# A helical minibinder against methylmalonyl-CoA epimerase

The surface covered by this binder, on methylmalonyl-CoA epimerase from Alphaproteobacteria, consists of strands bearing aromatic side chains, bordered by loops and short helical segments that mix hydrophobic and charged residues. All structures and binding outcomes described here were computed, and none should be taken as an experimental observation.

Target sequence: MDNKKVNHIAIAVPNIEKAALSWEKALGMEKSEIMILKDHGVKVVFLEFANLKIELLEPLNNESPITKFLKKNPKGGIHHICFEIKNIRDTIKVLKEKKINILGDGNPKNGAHEKPVIFLHPNDLSGTLVELEET

Starting binder, 63 residues: SEMEALLREMAEALRSDDYQSAWALRYLAYEVIREALSSDDPERKAEYRRYEEEVREIFRRFN

Predicted starting complex, target first:
């Protein structure tokens, strides 16, 4: 597995506008427009840093699993980390040999950026949801 | 089927209070659905619209 760079760190927040202002006040950065990802049940904004992005996620409604995550973490918290990888099929092969659990059927799907992605089960990574995205 | 397996795994994640995995599984399911709905096969589209409603129902049930 060739985990070269972090693409983004996703942080679930109760209010995306307030969170974006707090991050900008503390660190100063370029930020994207707020986007609504209906199928994923979230509003998102990206905070652009030199070598990675912070992705703020606000749930659209009470049906979102992020709403339940926030009940346990009402001020917010890191939701998932996305790493960029070069060859997702080789990576899947190695992960299966090492018995690392891949969520779903273990086959990559095109993600929101039209790149192949998989997710690794949090139980194998200290309770951390990890996304791998092929670049 | 791939969708039936995803639906079962989502329900299990929700029963276990694993909301991060539930979110990732829903993400994957909607990508499979989107691909199916982009096809020119009306029976496949209808089948996957039913799967889309099942995804919504699972998350309503655990709300």
């Amino acid at each position: 597995m060739d985990n070269k760079k972090v693409n983004h760190i996703a942080i679930a927040v109760p209010n995306i506008e307030k969170a974006a202002l707090s991050w900008e006040k503390a660190l100063g950065m370029e930020k994207s427009e707020i986007m609504i990802l209906k199928d994923h049940g979230v509003k998102v904004v990206f905070l652009e840093f030199a070598n990675l992005k912070i992705e703020l996620l606000e749930p659209l409604n009470n049906e979102s699993p992020i709403t339940k995550f926030l009940k346990k973490n009402p001020k917010g918290g890191i939701h998932h980390i996305c790493f960029e990888i070069k060859n997702i099929r080789d990576t899947i092969k190695v992960l299966k040999e090492k018995k690392i659990n891949i969520l779903g059927d273990g086959n990559p799907k095109n993600g929101a950026h039209e790149k192949p992605v998989i997710f690794l089960h949090p139980n194998d990574l200290s309770g951390t949801l990890v996304e791998l995205e092929e670049t | 089927s791939e969708m039936e397996a995803l639906l079962r795994e989502m329900a299990e994640a929700l029963r276990s209070d694993d909301y991060q995995s539930a979110w990732a599984l829903r993400y994957l399911a909607y990508e499979v659905i989107r691909e199916a709905l982009s096809s020119d096969d009306p029976e496949r589209k209808a089948e996957y619209r039913r799967y889309e409603e099942e995804v919504r129902e699972i998350f309503r049930r655990f709300n």

The second of the binder's three helices lay across this surface, with W23, A24, Y27 and L28 gathered around target F119. The first helix reached target G104, D105 and K109, while the third ran beside target E63, P65 and K68. Each variant was made from the best design up to that point, called the working design, and compared with it.

## 1. Y19->T and Y30->R

Under Y19->T and Y30->R, both in the second helix, predicted binding was essentially unaffected. Binder Y19 had rested against target P65, K68 and F69, whereas the shorter threonine reached only K68. Arginine kept the contact that Y30 had made with target D39 and added a salt bridge and a hydrogen bond to its backbone. Binder D17 also paired with target K72. Polar gains may have offset the lost packing, and neither swap was retained.

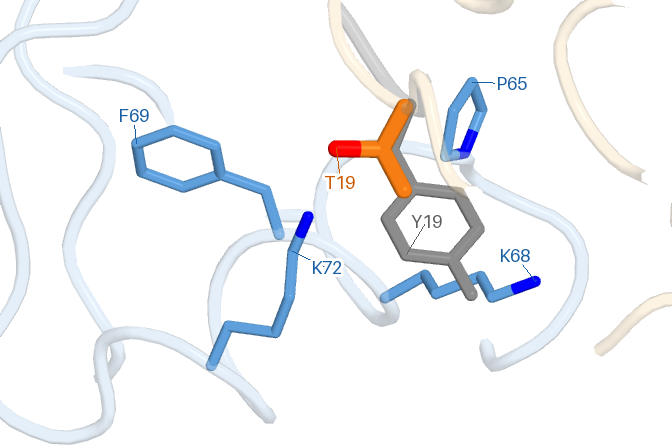
Y19->T beside target P65, K68, F69 and K72, with the old side chain gray, the new one orange and target residues blue. These views use one predicted model apiece and draw its polar contacts as dashes; the text goes by what most predictions agree on, which may be fewer bonds.

## 2. Y30->I

Versus the working design, the Y30->I variant was predicted to be an equally good binder. The branched, nonpolar isoleucine touched target H40 as well as D39. Binder R26 gained a hydrogen bond to the backbone of target H40, while binder E31 parted from target N110. The aromatic ring therefore seemed dispensable, but with no clear gain the starting sequence stood.

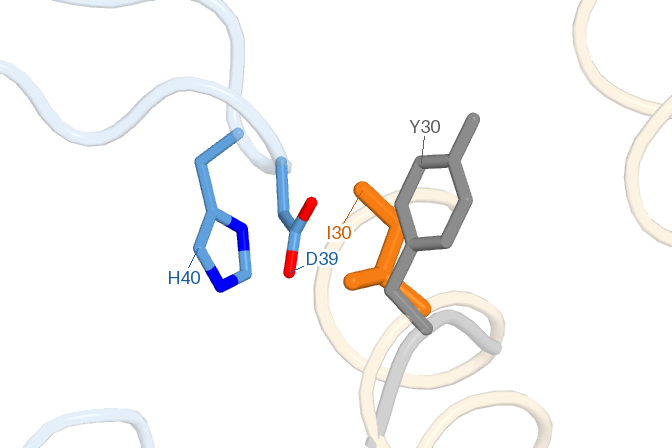
Y30->I with target D39 and H40.

## 3. L25->R

According to the model, L25->R likely diminished binding. This second-helix leucine had lain against target L103, and arginine only grazed target L103 and H121. Nearby, binder S21 shifted from target L103 to P122, and binder E9 lost its hydrogen bond to target G104. Placing a charge beside a hydrophobic residue plausibly cost more than was recovered when binder L28 met target L103. The leucine stayed.

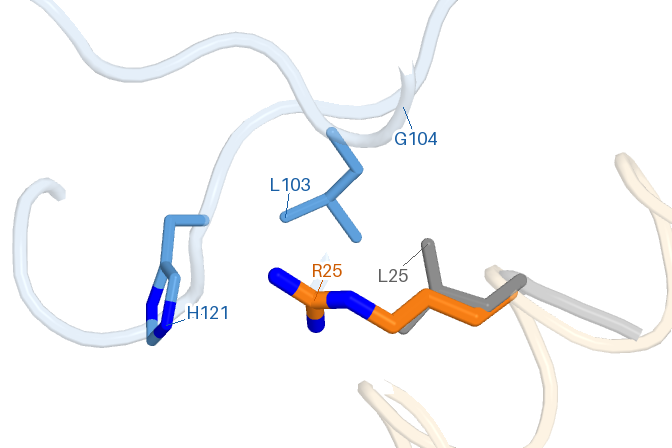
L25->R near target L103, G104 and H121.

## 4. E2->G and E31->W

With E2->G and E31->W, computed binding remained about the same. Glycine in the first helix gave up a salt bridge to target K109, but also removed a negative charge from beside target D105. In the second helix, E31 had touched target N110; tryptophan instead covered target G111 and A112 and hydrogen-bonded to target H40. The effects may have cancelled or each been small, and neither swap was carried forward.

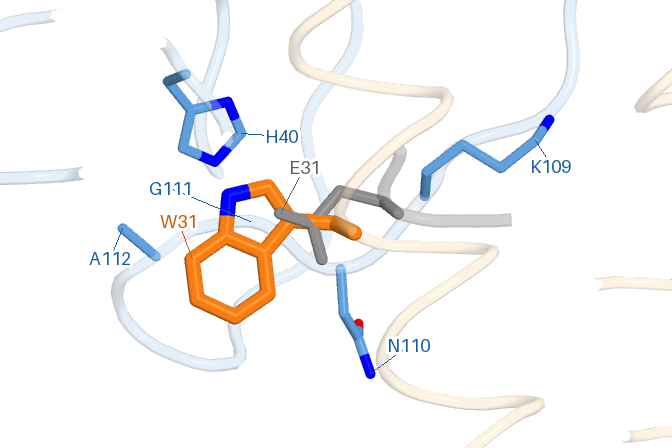
E31->W among target H40, K109, N110, G111 and A112.

## 5. E9->H and L25->K

Against the working design, the variant with E9->H and L25->K was predicted to be a far weaker binder. E9, in the first helix, had hydrogen-bonded to the backbone of target G104, and binder L25 had contacted the adjacent target L103. The variant could not be placed reliably on the target, so there were no new contacts to interpret. A positive charge at position 25 was again suspect, although the histidine may have shared the blame. Both swaps were discarded.

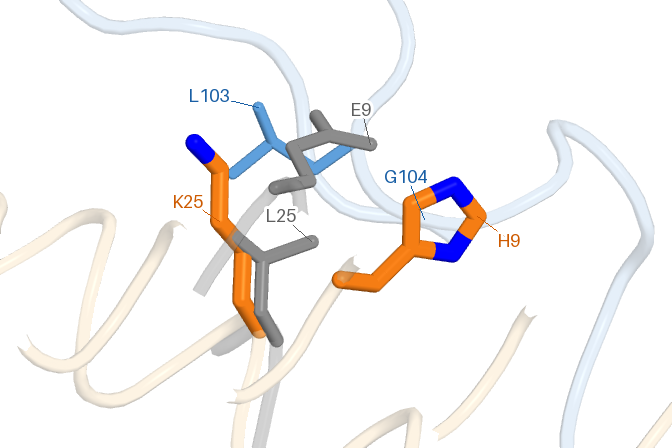
L25->K and E9->H with target L103 and G104.

## 6. A22->W and A24->F

The model indicated that A22->W and A24->F likely weakened binding. Both put large rings in place of methyl groups on the second helix. Tryptophan, like A22, contacted only target P65. Phenylalanine kept the contact of A24 with target F119 but exchanged target L129 for L103.

Although binder W23 and Y27 gained contacts, binder Q20 lost its hydrogen bond to the backbone of target H79, and binder E2 its salt bridge to target K109. Such scattered changes suggested that the extra bulk had shifted the binder's seating. Both alanines remained.

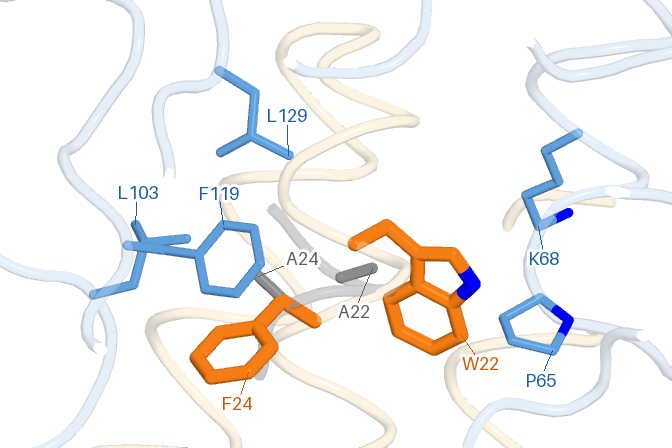
A24->F and A22->W with target P65, K68, L103, F119 and L129.

## 7. Y30->H

Under Y30->H, modelled binding was effectively unchanged. Histidine leaned on target D39 just as tyrosine had, so a smaller polar ring apparently served the same purpose. The working design kept its tyrosine.

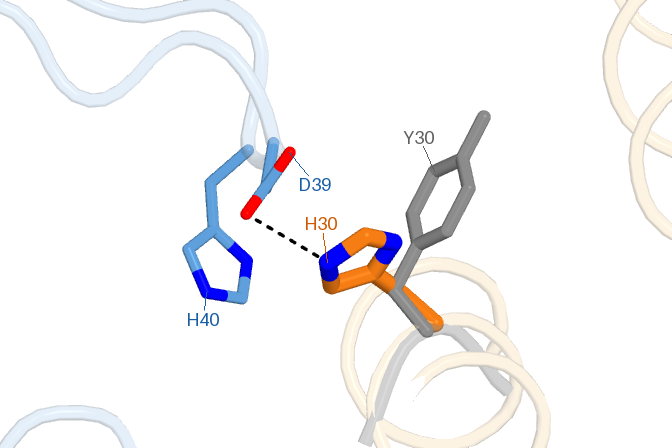
Y30->H beside target D39 and H40.

## 8. Y30->K

Compared with the working design, the Y30->K variant was expected to bind about equally well. Lysine replaced packing against target D39 with a hydrogen bond to its backbone, and binder D17 formed a salt bridge with target K72. Polar groups must shed water to pair, which may explain why these bonds brought no net benefit. The swap was set aside.

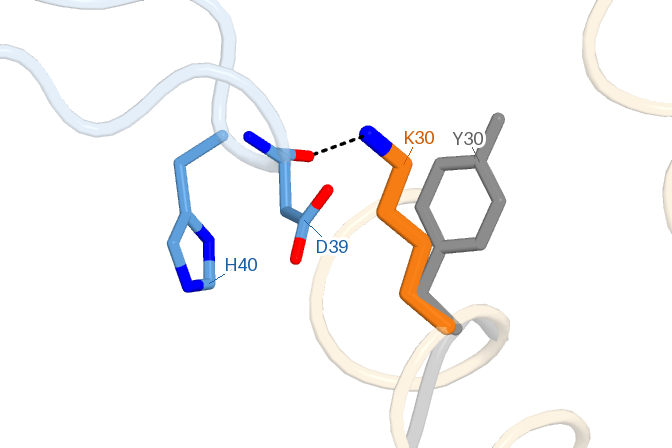
Y30->K beside target D39 and H40.

## 9. L6->Y and R26->H

By the model's account, L6->Y and R26->H likely enhanced binding. In the first helix, L6 had scarcely reached target G104, whereas tyrosine settled against it. In the second, R26 had hydrogen-bonded to the backbone of target E63, and histidine instead packed with target H40 and P65. Flat rings suit both the exposed backbone of a glycine and the face of a proline.

The binder's far end also gained a salt bridge from R56 to target E63 and a hydrogen bond from N63 to the backbone of target S64, although binder E9 lost its bond to target G104. Neither swap could be credited alone, and both entered the working design.

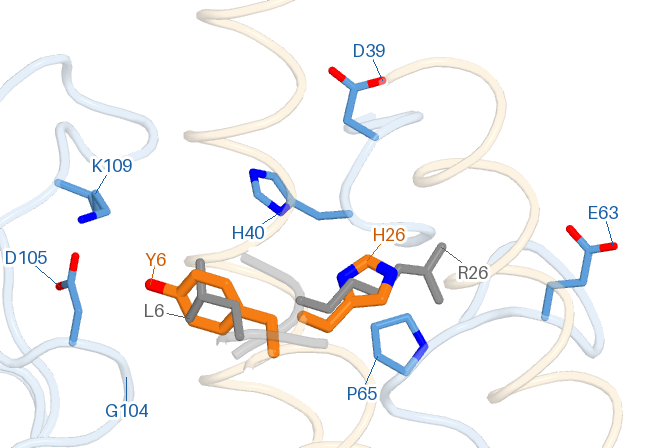
R26->H and L6->Y with target D39, H40, E63, P65, G104, D105 and K109.

## 10. E31->A

Under E31->A, predicted binding was better. Glutamate had contacted target K109 and N110 without forming a salt bridge to the lysine. Alanine preserved the K109 contact, and binder R34 gained a hydrogen bond to the backbone of target N110. A small side chain may have spared the cost of confining an unpaired charge while leaving room for its neighbor, room that the earlier tryptophan would not have offered. A31 was carried forward.

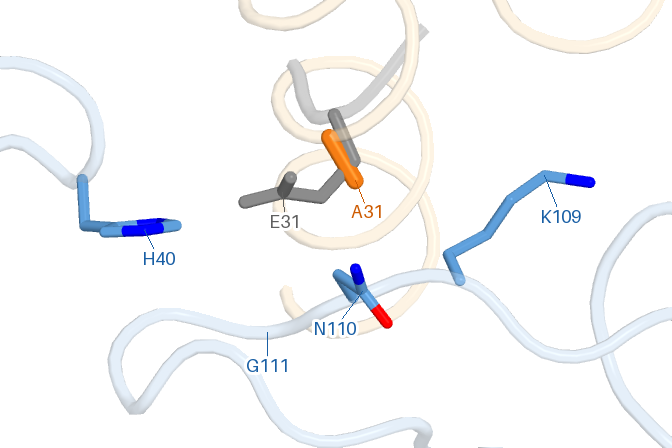
E31->A near target H40, K109, N110 and G111.

## 11. F62->I and N63->V

Versus the working design, the variant ending in F62->I and N63->V was modelled as the weaker binder. Isoleucine touched target K68 and K71 but lacked the backbone hydrogen bond that F62 had made to K68. The terminal asparagine had contacted target T67 and hydrogen-bonded with target N62, S64 and K71, whereas valine found no lasting partner. Nonpolar contact was apparently a poor substitute for this polar network, and the original ending was kept.

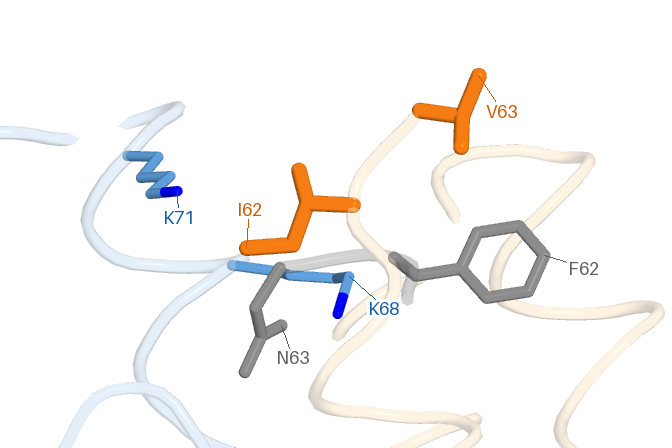
N63->V and F62->I near target K68 and K71, with the old binder laid onto the new pose.

## 12. Y30->D

The model suggested that Y30->D likely reduced binding. Aspartate still touched target D39, but now brought a negative charge against another, and binder F59 lost contact with target E63. Since neutral and positive residues had been tolerated at position 30, charge repulsion was the simplest inference. The swap was rejected.

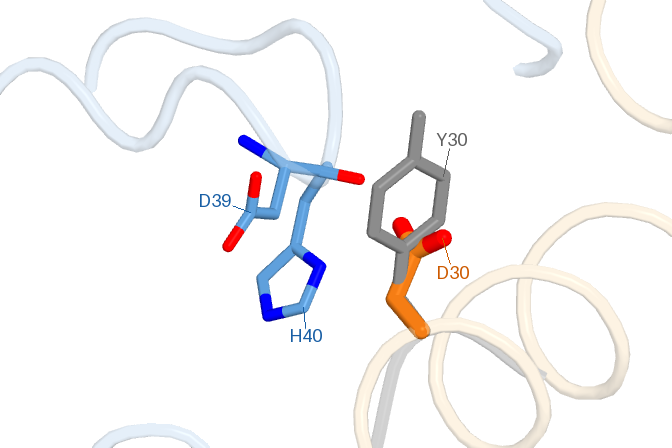
Y30->D with target D39 and H40.

## 13. E2->D

With E2->D, binding was predicted to stay much the same. The shorter acid lost the salt bridge to target K109 and remained close to the like charge of target D105. As with the earlier glycine, the result suggested that this bridge near the binder's N terminus contributed little. E2 was left in place.

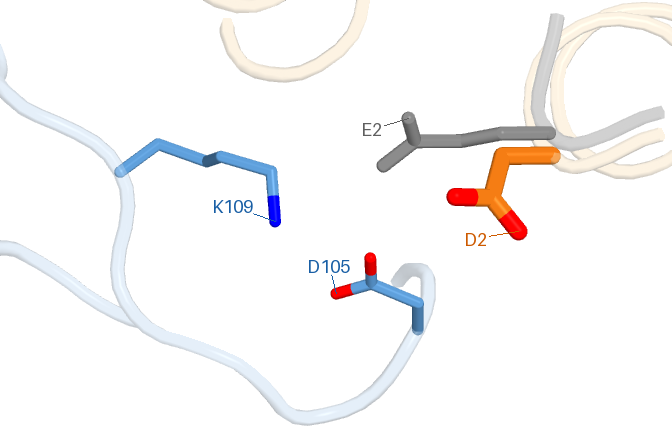
E2->D near target D105 and K109.

## 14. S21->Q and F59->L

Relative to the working design, the variant with S21->Q and F59->L was expected to be the weaker binder. In the second helix, glutamine kept serine's contact with target L103 and added packing and a hydrogen bond with target H121. In the third, leucine kept phenylalanine's partners, target E63 and P65, and added target S64. These apparent gains did not explain the decline, and neither swap was adopted.

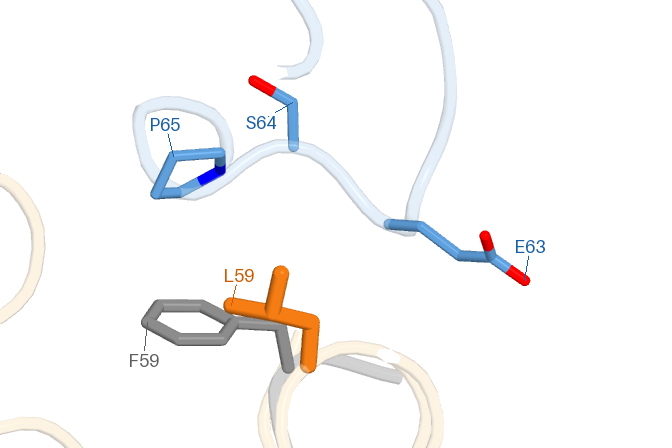
F59->L against target E63, S64 and P65.

## 15. Y30->I and E52->K

In the model, Y30->I and E52->K likely strengthened binding. E52, in the third helix, had held a negative charge near target D39, and lysine turned that repulsion into a salt bridge. Isoleucine again contacted target H40 as well as D39, while binder R34 lost its hydrogen bond to target N110.

Because Y30->I alone had made little difference, the charge reversal was the more plausible cause. That comparison came from an earlier working design, however, and E52->K was never tested alone. Both swaps were retained.

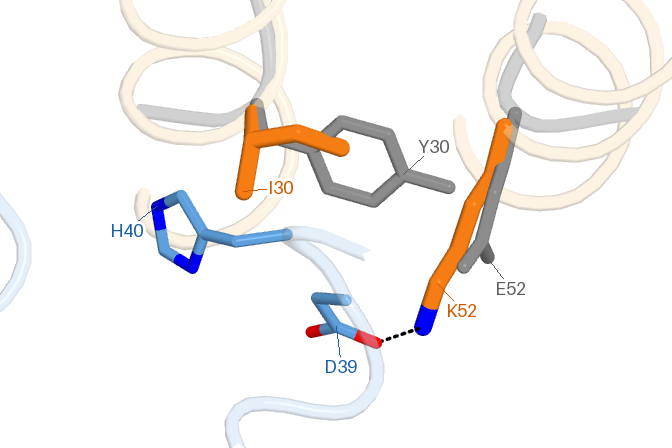
Y30->I and E52->K with target D39 and H40.

## 16. L25->I and F59->T

Under L25->I and F59->T, computed binding was worse. Binder L25 by now only brushed target L103 and G104, and isoleucine made no consistent contact. Threonine retained target P65 but, unlike F59, did not reach target E63, against which binder R56 also ceased to pack. A restored hydrogen bond from binder E9 to target G104 did not compensate. Thinner packing may have been responsible, as may the poorer fit of beta-branched residues in helices. Both swaps were dropped.

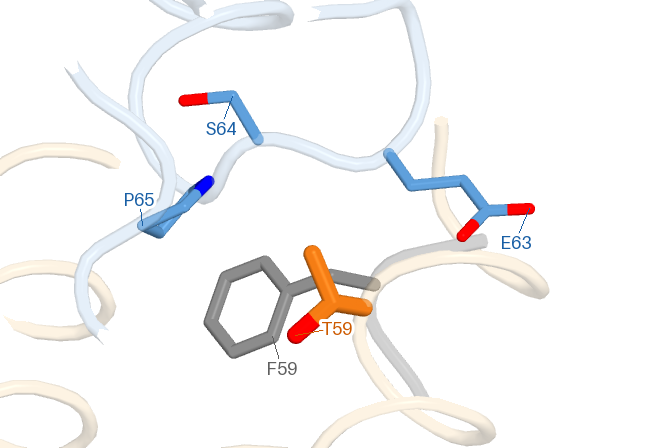
F59->T beside target E63, S64 and P65.

## 17. Y6->R and Y27->M

Against the working design, the variant with Y6->R and Y27->M was predicted to bind more weakly. Arginine maintained contact with target G104 and extended to D105, while binder E2 lost its salt bridge to target K109. Methionine touched the same target residues as Y27, namely H40, G111, A112 and F119, but lacked its hydrogen bond to the A112 backbone. Losing that bond and a rigid ring was a plausible cost, though the two swaps were not separated. Neither was kept.

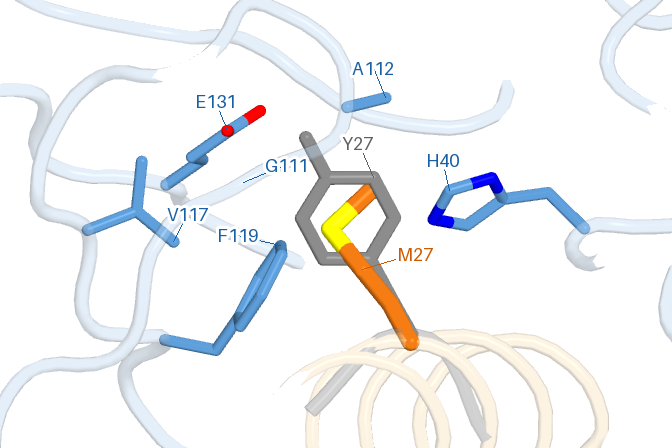
Y27->M among target H40, G111, A112, V117, F119 and E131.

## The final design and the target's preferences

The best design was variant 15, which carried L6->Y, R26->H, Y30->I, E31->A and E52->K. It was predicted to bind far better than the starting design, and its interface was modelled with confidence.

Final binder: SEMEAYLREMAEALRSDDYQSAWALHYLAIAVIREALSSDDPERKAEYRRYKEEVREIFRRFN

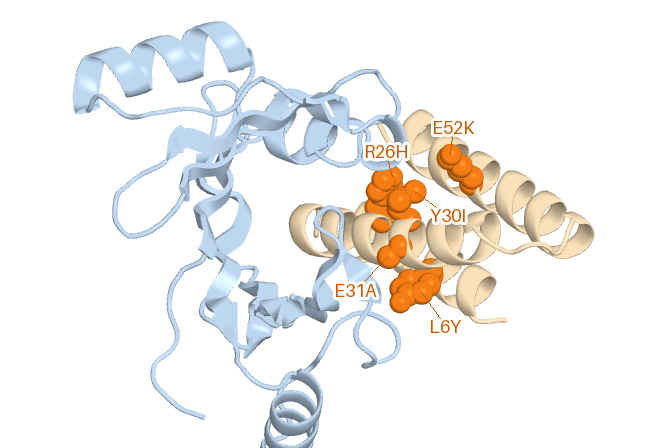
The whole final complex, with the target pale blue, the binder pale orange and side chains that differ from the start as orange spheres.

The predictions favored a largely nonpolar second helix over target F119 and L129, built from binder W23, a small A24, Y27 and L28. Binder Q20 and Y27 added hydrogen bonds to the target backbone. Q20, W23 and L28 were never varied, so their importance was inferred from contacts alone.

Around this center, the favored binder had rings at positions 6 and 26, facing target G104 and target H40 and P65 respectively, and an alanine at 31. Its positive residues met the target's acids: K52 with target D39, R56 and R60 with target E63, and R34 with target E114. An aromatic F59 and a hydrogen-bonding N63 completed the binder's edge, while positions 2 and 30 tolerated several side chains.

The predictions argued against an acid facing target D39 and a positive charge in place of binder L25. On the evidence of paired swaps, they also disfavored bulky rings at binder positions 22 and 24, smaller residues at 59, an aliphatic C-terminal pair, and the joint loss of Y6 and Y27.